User: The target is the protease inhibitor Inh from Hyphomicrobiales.

Target sequence: MRTARLPSDRSPCRFLMPLIVLAVFAGAPARAEEPLSSVIADGKPWEMIVVKRKASNILVFRPDGGGTISDSLVSINPTWRAAPGGICIRPRPEEAEKCLQLTRTKAGIEASQNGKTVWVLKR

Starting minibinder: EKVPITLPDGTQKEAEIIKRTVDENGNTILELAQEDGFQYVGVPFGEGTYSFQVRKKDDDFTLDAASLAELLERVESLYDDIAALQ

This is the structural model for those sequences.
């Protein structure tokens, strides 16, 4: 059985790489089943703490992709969509999306761009 | 003449246009009437798209050139808060 180094050692059963590959696809944790964008977009208000300005807005995102961001005097109506590990926000209809990563922390849900936290949502 | 607005709770309504003004940059600003005791300002958005703002009516508020400029600055601040870069 000179093929022992060829077959069994290479483990034809270990050529279950397709199954392992399928498991890898199925085990892609970055696509967790409860994305934070869905947690945010429940139609209820969030305090939006803007880190750079040390200021607070009210954010309401809805499941349909609409929303509002407001302060005491004015409001705007951005739209949003889910993105892997985050959320993309279109400030105005003709403007490009701004995509942020979302992380849950003790402070709330942090939104970051390029590894820098830009705002925190608290409830 | 009426335009649609979205309230902070997500409710969509139509609001009567009370007044049109033009700011120093040529933008059209709409003062809107609403029966719920709030005052609203419509702001031009991009190339003719309107973005409507909701404000609670707490004070004697008169819309003039200085107040309108302040409202526009506040609107732009909200847009800036979405993006990290400026």
């Amino acid at each position: 059985m000179r093929t022992a180094r060829l077959p069994s050692d290479r483990s034809p059963c270990r050529f279950l790489m397709p199954l392992i590959v399928l498991a890898v696809f199925a085990g892609a944790p970055a696509r967790a089943e409860e994305p934070l964008s869905s947690v945010i977009a429940d139609g209820k208000p969030w305090e939006m703490i803007v880190v750079k300005r040390k200021a607070s807005n009210i954010l309401v995102f809805r499941p349909d992709g609409g929303g509002t961001i407001s302060d005491s005097l004015v409001s705007i109506n951005p739209t949003w969509r889910a993105a892997p590990g985050g959320i993309c926000i279109r400030p105005r209809p003709e403007e490009a999306e701004k995509c942020l990563q979302l992380t849950r922390t003790k402070a709330g849900i942090e939104a970051s761009q390029n590894g820098k936290t830009v705002w925190v949502l608290k409830r | 003449e009426k335009v649609p607005i979205t309230l902070p709770d997500g409710t969509q309504k139509e609001a009567e246009i009370i007044k049109r003004t033009v700011d120093e940059n040529g933008n059209t600003i709409l003062e809107l009437a609403q029966e719920d005791g709030f005052q609203y300002v419509g702001v031009p958005f991009g190339e003719g798209t309107y973005s409507f703002q909701v404000r609670k009516k707490d004070d004697d508020f008169t819309l003039d050139a200085a107040s309108l400029a302040e409202l526009l600055e506040r609107v732009e601040s909200l847009y800036d808060d979405i993006a990290a870069l400026q």

All structures and binding outcomes here are computed, not measured.

True or false: R74A+D81R is predicted to outperform its parent, the starting design.

Expert: False, it is predicted to underperform. In the parent, binder R74 forms a salt bridge with target D71, while binder D81 forms one with target R53 and hydrogen bonds to target N57. The variant cannot be placed reliably. Both charge pairs are presumably lost, and R81 may repel target R53, though neither swap is isolated.

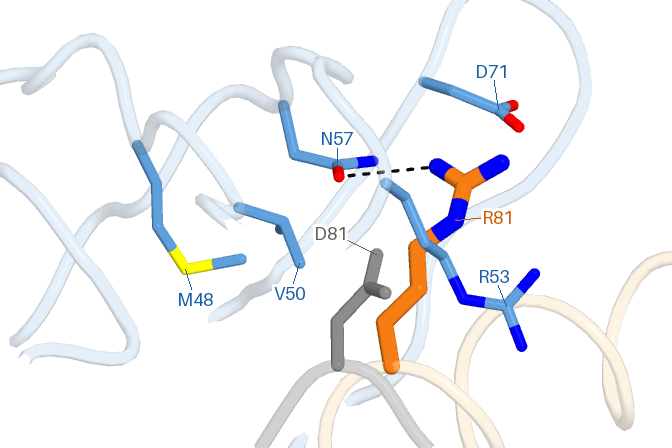
D81R near target M48, V50, R53, N57 and D71, with the old side chain gray, the new one orange and target residues blue. The close-ups each come from a single predicted structure, whose polar contacts are dashed; the text goes by what most predictions agree on, which may be fewer bonds.

User: Does V75G enhance predicted binding?

Expert: No, it reduces predicted binding. V75, on the binder's helix, rests against target V74, and with glycine no dependable binding mode emerges. Losing a hydrophobic contact or loosening the helix could be costly in this parent.

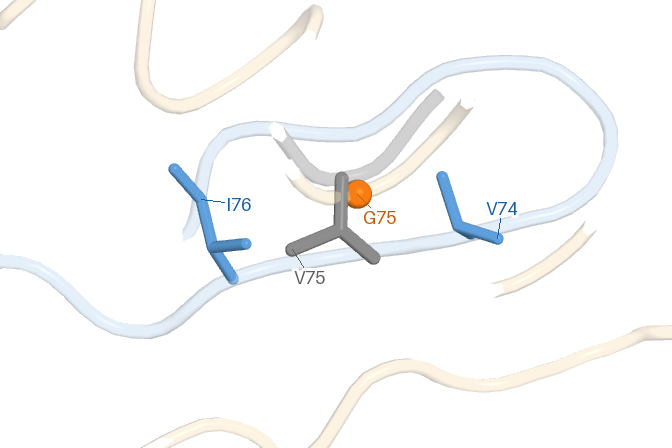
V75G beside target V74 and I76.

User: Does modelled binding survive L71A+S77T+A83K intact?

Expert: Yes, it is predicted to be about the same, so the parent stays. The binder shifts, and A71 only grazes target V74, which L71 packs against. Binder T77 settles against target R53. Binder K83 gains a salt bridge with target E95 but sits near the positive target R92. These gains and losses may cancel.

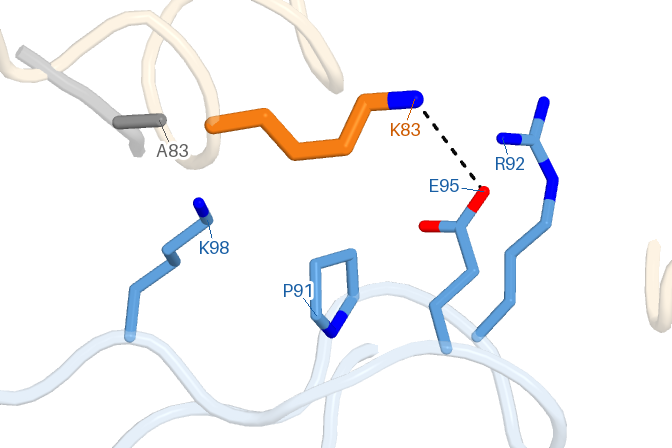
A83K among target P91, R92, E95 and K98.

User: Is E76Q expected to be a gain-of-affinity swap?

Expert: No, predicted affinity is essentially unchanged, and the parent stays. The binder's helix loses its salt bridge to target R92, while binder L71 and L78 gain contact with target L73 and D71, respectively. That charge pair appears dispensable.

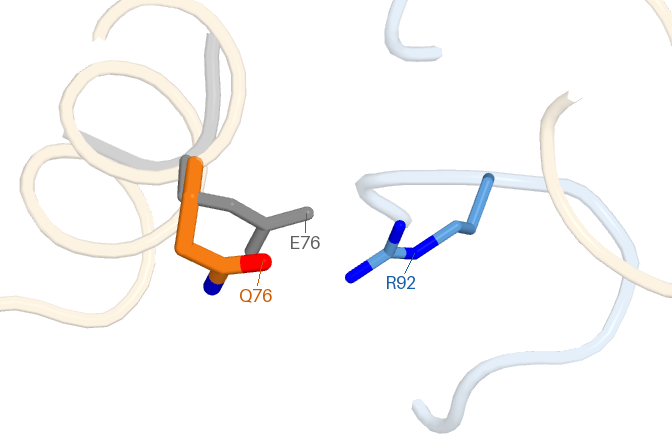
E76Q next to target R92.

User: How would G10M+V54N+R74I+D81Y change the modelled interaction?

Expert: It is predicted to weaken greatly, leaving no trustworthy placement. Binder G10 and V54, both in strands, hardly reach the target in the parent. The likelier causes are R74I and D81Y, which remove the charges that pair with target D71 and R53, but the four swaps cannot be separated.

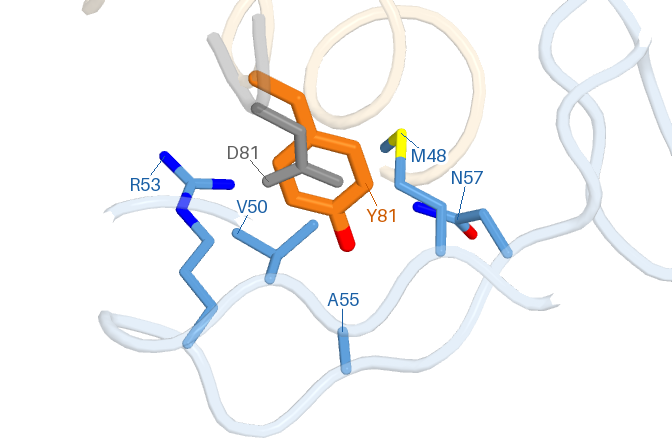
D81Y near target M48, V50, R53, A55 and N57.

User: True or false: R74Q is predicted to bind better than the parent.

Expert: False, it is predicted to bind worse, and its placement is uncertain. Binder R74 both pairs with target D71 and lies against target L73 and V74. Glutamine is polar but shorter and neutral, so this single swap suggests that arginine's charge, reach or both matter.

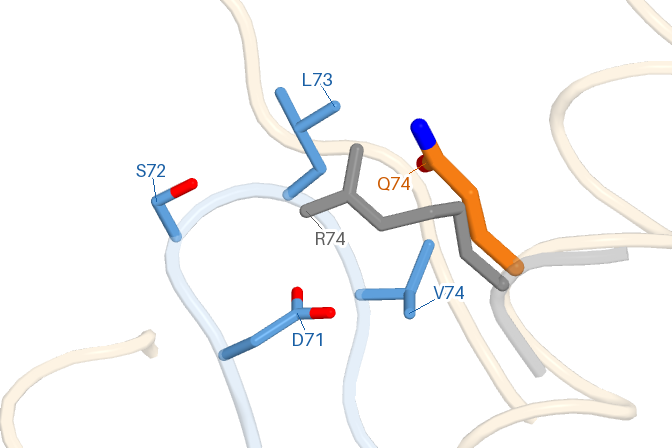
R74Q beside target D71, S72, L73 and V74.

User: Does F52L+V75G+E76Q+A83S enhance computed binding?

Expert: Yes, it enhances computed binding and becomes the parent. Where binder A83 simply touches target K98, S83 hydrogen bonds to target E95 and makes a backbone hydrogen bond with K98. Binder R74 gains a hydrogen bond to target S72, and binder I82 reaches target W119. The binder's strand position 52 stays marginal, and its G75 and Q76 only brush the target.

Serine's bonds are a plausible benefit, though no variant isolates them. V75G is unfavorable alone, so its cost is either outweighed or dependent on its neighbors.

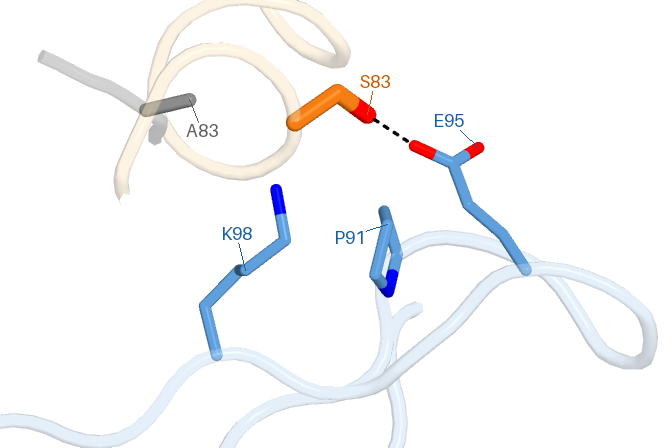
A83S near target P91, E95 and K98, with the old binder laid onto the new pose.

User: Does predicted binding survive Q53E+L78F intact?

Expert: No, it is predicted to weaken sharply, with no reliable complex. In the parent, binder Q53 makes backbone-to-backbone hydrogen bonds with target V74 and S75, and binder L78 nestles among target I69, S70, V74, S75 and I76. Phenylalanine may be too bulky there, and glutamate may bring an unwelcome charge to the strand. Either could be responsible.

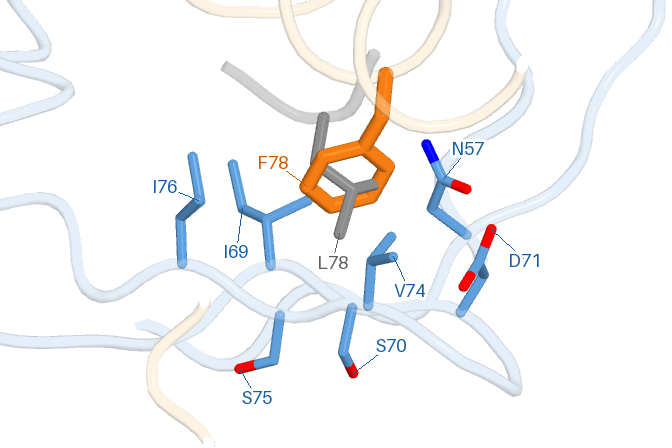
L78F among target N57, I69, S70, D71, V74, S75 and I76.

User: Is Q53R+R74N a predicted gain in affinity?

Expert: No, it reduces predicted affinity. Binder R53 loses the backbone bonds to target V74 and S75 and merely skims target L73. Binder N74 still touches L73 but loses the salt bridge to target D71 and the hydrogen bond to target S72. An arginine on the strand apparently cannot replace the one on the helix.

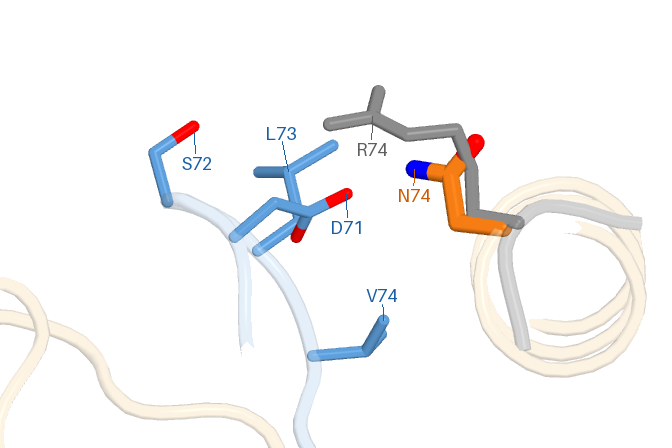
R74N beside target D71, S72, L73 and V74.

User: How would G42L+Y50Q+L71A change the computed interaction?

Expert: It is predicted to strengthen, and this variant becomes the parent. Binder position 42 has no consistent target contact before or after. Binder Q50 lies against target R92 as tyrosine does, and binder A71 keeps target L73 but lets go of target V74. These contacts do not explain the gain.

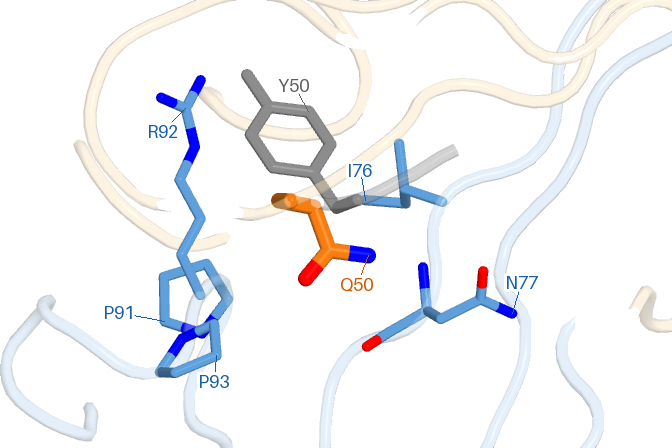
Y50Q near target I76, N77, P91, R92 and P93.

User: True or false: P8E+Q50F+L52F+Q76S is expected to outperform the parent.

Expert: False, it is expected to bind far worse. Binder positions 50 and 52 lose their contacts with target R92 and V74, respectively, and E8 in a binder loop finds no partner. The binder shifts, so its S76 hydrogen bonds to target D71 while its R74 loses that salt bridge. Two aromatic rings may disturb the strand's fit, although earlier parents accommodate F52.

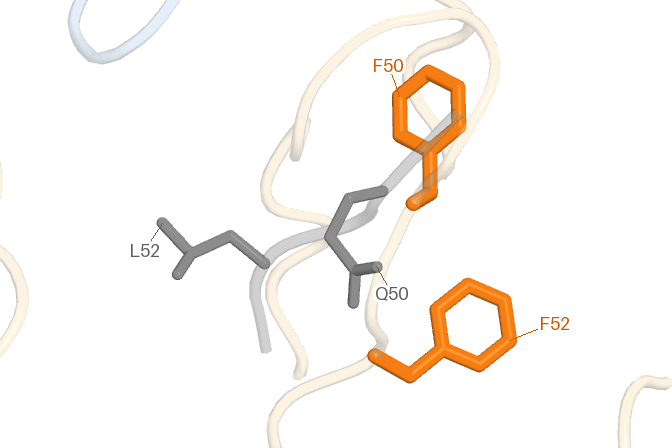
Q50F and L52F, with the old binder laid onto the new pose and no target residue close enough to draw.

User: Does D9F+S83Y enhance modelled binding?

Expert: No, it greatly reduces modelled binding, and no convincing arrangement emerges. Binder D9, in a loop, scarcely meets target V60, whereas binder S83 bonds to target E95 and K98. Tyrosine probably cannot put its hydroxyl where serine does, but D9F may contribute too.

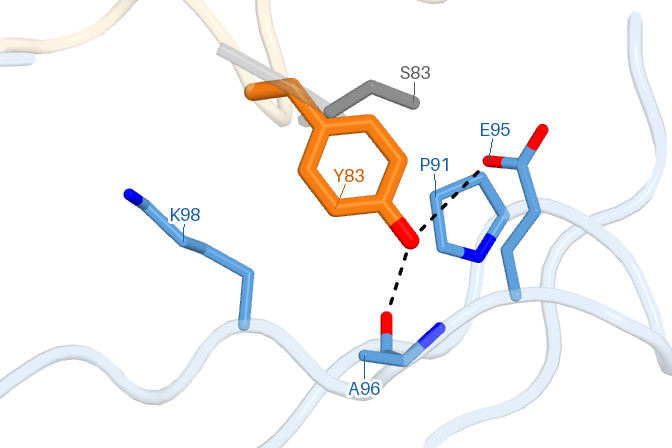
S83Y near target P91, E95, A96 and K98.

User: Does computed binding survive I82K intact?

Expert: No, computed binding weakens severely, and the binder has no dependable position. Binder I82 sits among target I69, P78, I89, P91, K98 and W119, a largely hydrophobic pocket. Lysine would bury a charge there, near the positive K98, which likely explains why one swap costs so much.

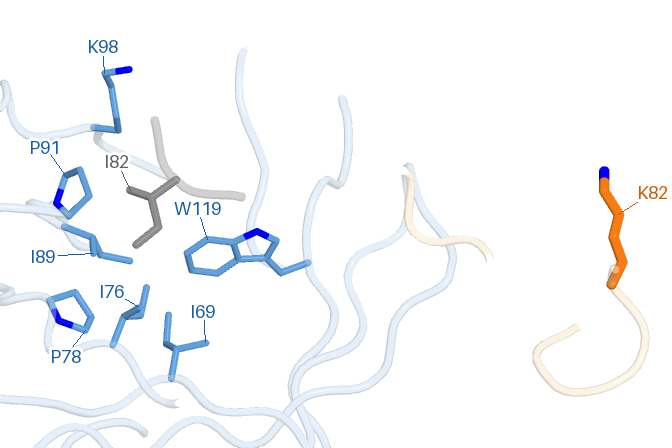
I82K laid onto the earlier design's pose, among target I69, I76, P78, I89, P91, K98 and W119.

User: Is F45Y predicted to be a gain-of-affinity swap?

Expert: Yes, predicted affinity improves, making this the parent. Either ring on this binder strand only grazes target R92, and binder I82 loses contact with target I69. The added hydroxyl is the only chemical change, but the contacts do not show why it helps.

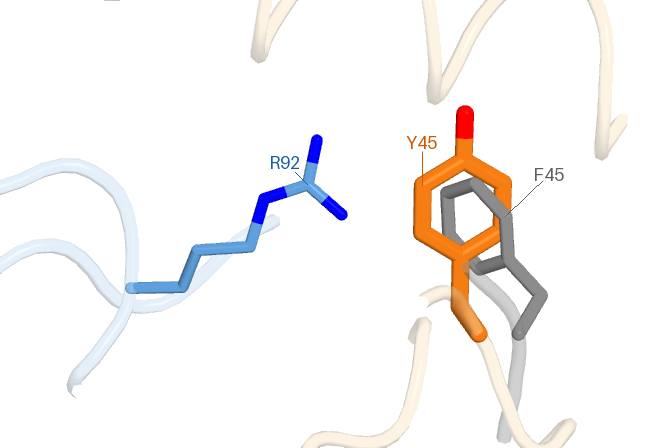
F45Y beside target R92.

User: How would Q12L+R55K change the predicted interaction?

Expert: It is predicted to strengthen, and both swaps carry forward. Binder L12 stays against target R62 without glutamine's hydrogen bond, and binder K55 loses the backbone bond to target L73. Meanwhile, backbone pairing with target S75 passes from binder Q53 to Q50, and binder Y45 and T49 take over from L52 against target V74. This rearranged strand contact may be the benefit, though neither swap can be credited alone.

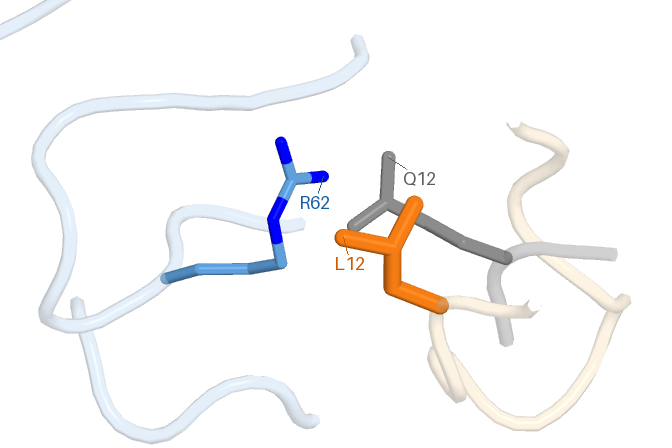
Q12L next to target R62.

User: True or false: T28I+Q50S+S77T is predicted to outperform the parent.

Expert: False, it is predicted to fall far behind. Binder Q50 hydrogen bonds to target S75 and N77, whereas S50 hardly reaches S75, and binder Y45 and T49 lose target V74. Binder position 28 has no lasting target contact, and binder T77 meets target R53, as it does in the earlier tied variant. Shortening Q50 is therefore the likeliest cause, though it is not isolated.

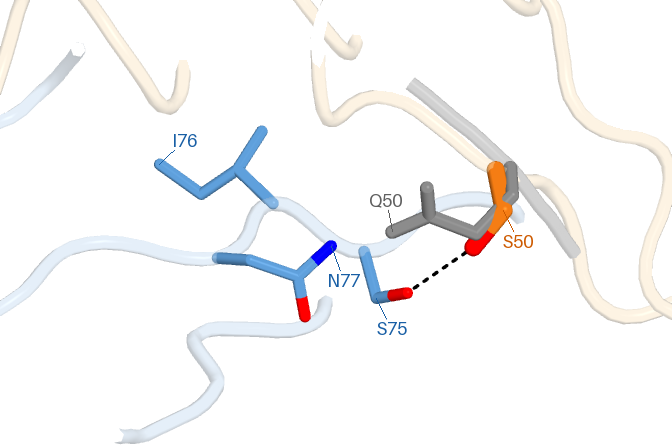
Q50S beside target S75, I76 and N77.

User: Which design is best overall, and what does this target want from a binder?

Expert: The best carries Q12L+G42L+F45Y+Y50Q+F52L+R55K+L71A+V75G+E76Q+A83S. It is predicted to bind far better than the start, with a confidently modelled interface.

Final sequence: EKVPITLPDGTLKEAEIIKRTVDENGNTILELAQEDGFQYVLVPYGEGTQSLQVKKKDDDFTLDAASLAEALERGQSLYDDISALQ

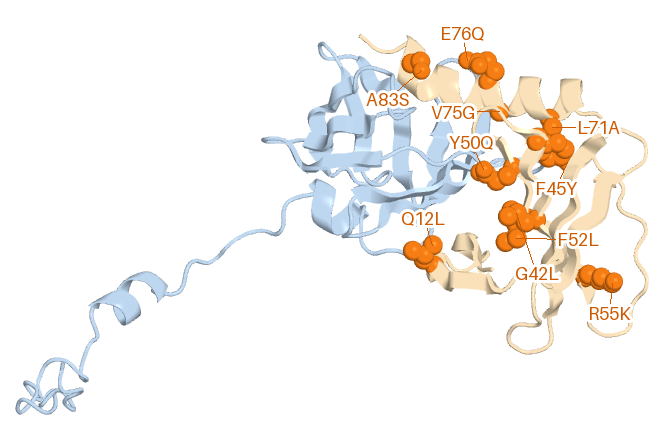
The final complex, with the target pale blue, the binder pale orange and side chains that differ from the start as orange spheres.

The predictions favor a binder helix that combines hydrophobic packing with matched charges. Aliphatic L78 lies against target I69, V74 and I76, and I82 fills the pocket around target P78, I89 and W119. Positive R74 pairs with target D71, negative D81 pairs with target R53, and small, polar S83 bonds to target E95 and K98. Single swaps support R74 and I82, while the evidence for the others comes from combinations. Binder Y79 and L85 add packing but are never varied.

Beside the helix, the predictions favor glutamine at binder position 50, long enough to hydrogen bond with target S75 and N77, and tyrosine at 45, which ends up against target V74. The salt bridge from binder position 76 appears optional.

They disfavor replacing binder R74 with a shorter, neutral residue or putting a charge at 82. With less certainty, they also argue against removing the acid at 81, placing large rings at 78 or 83, charging position 53, or exchanging Q50 for serine or phenylalanine.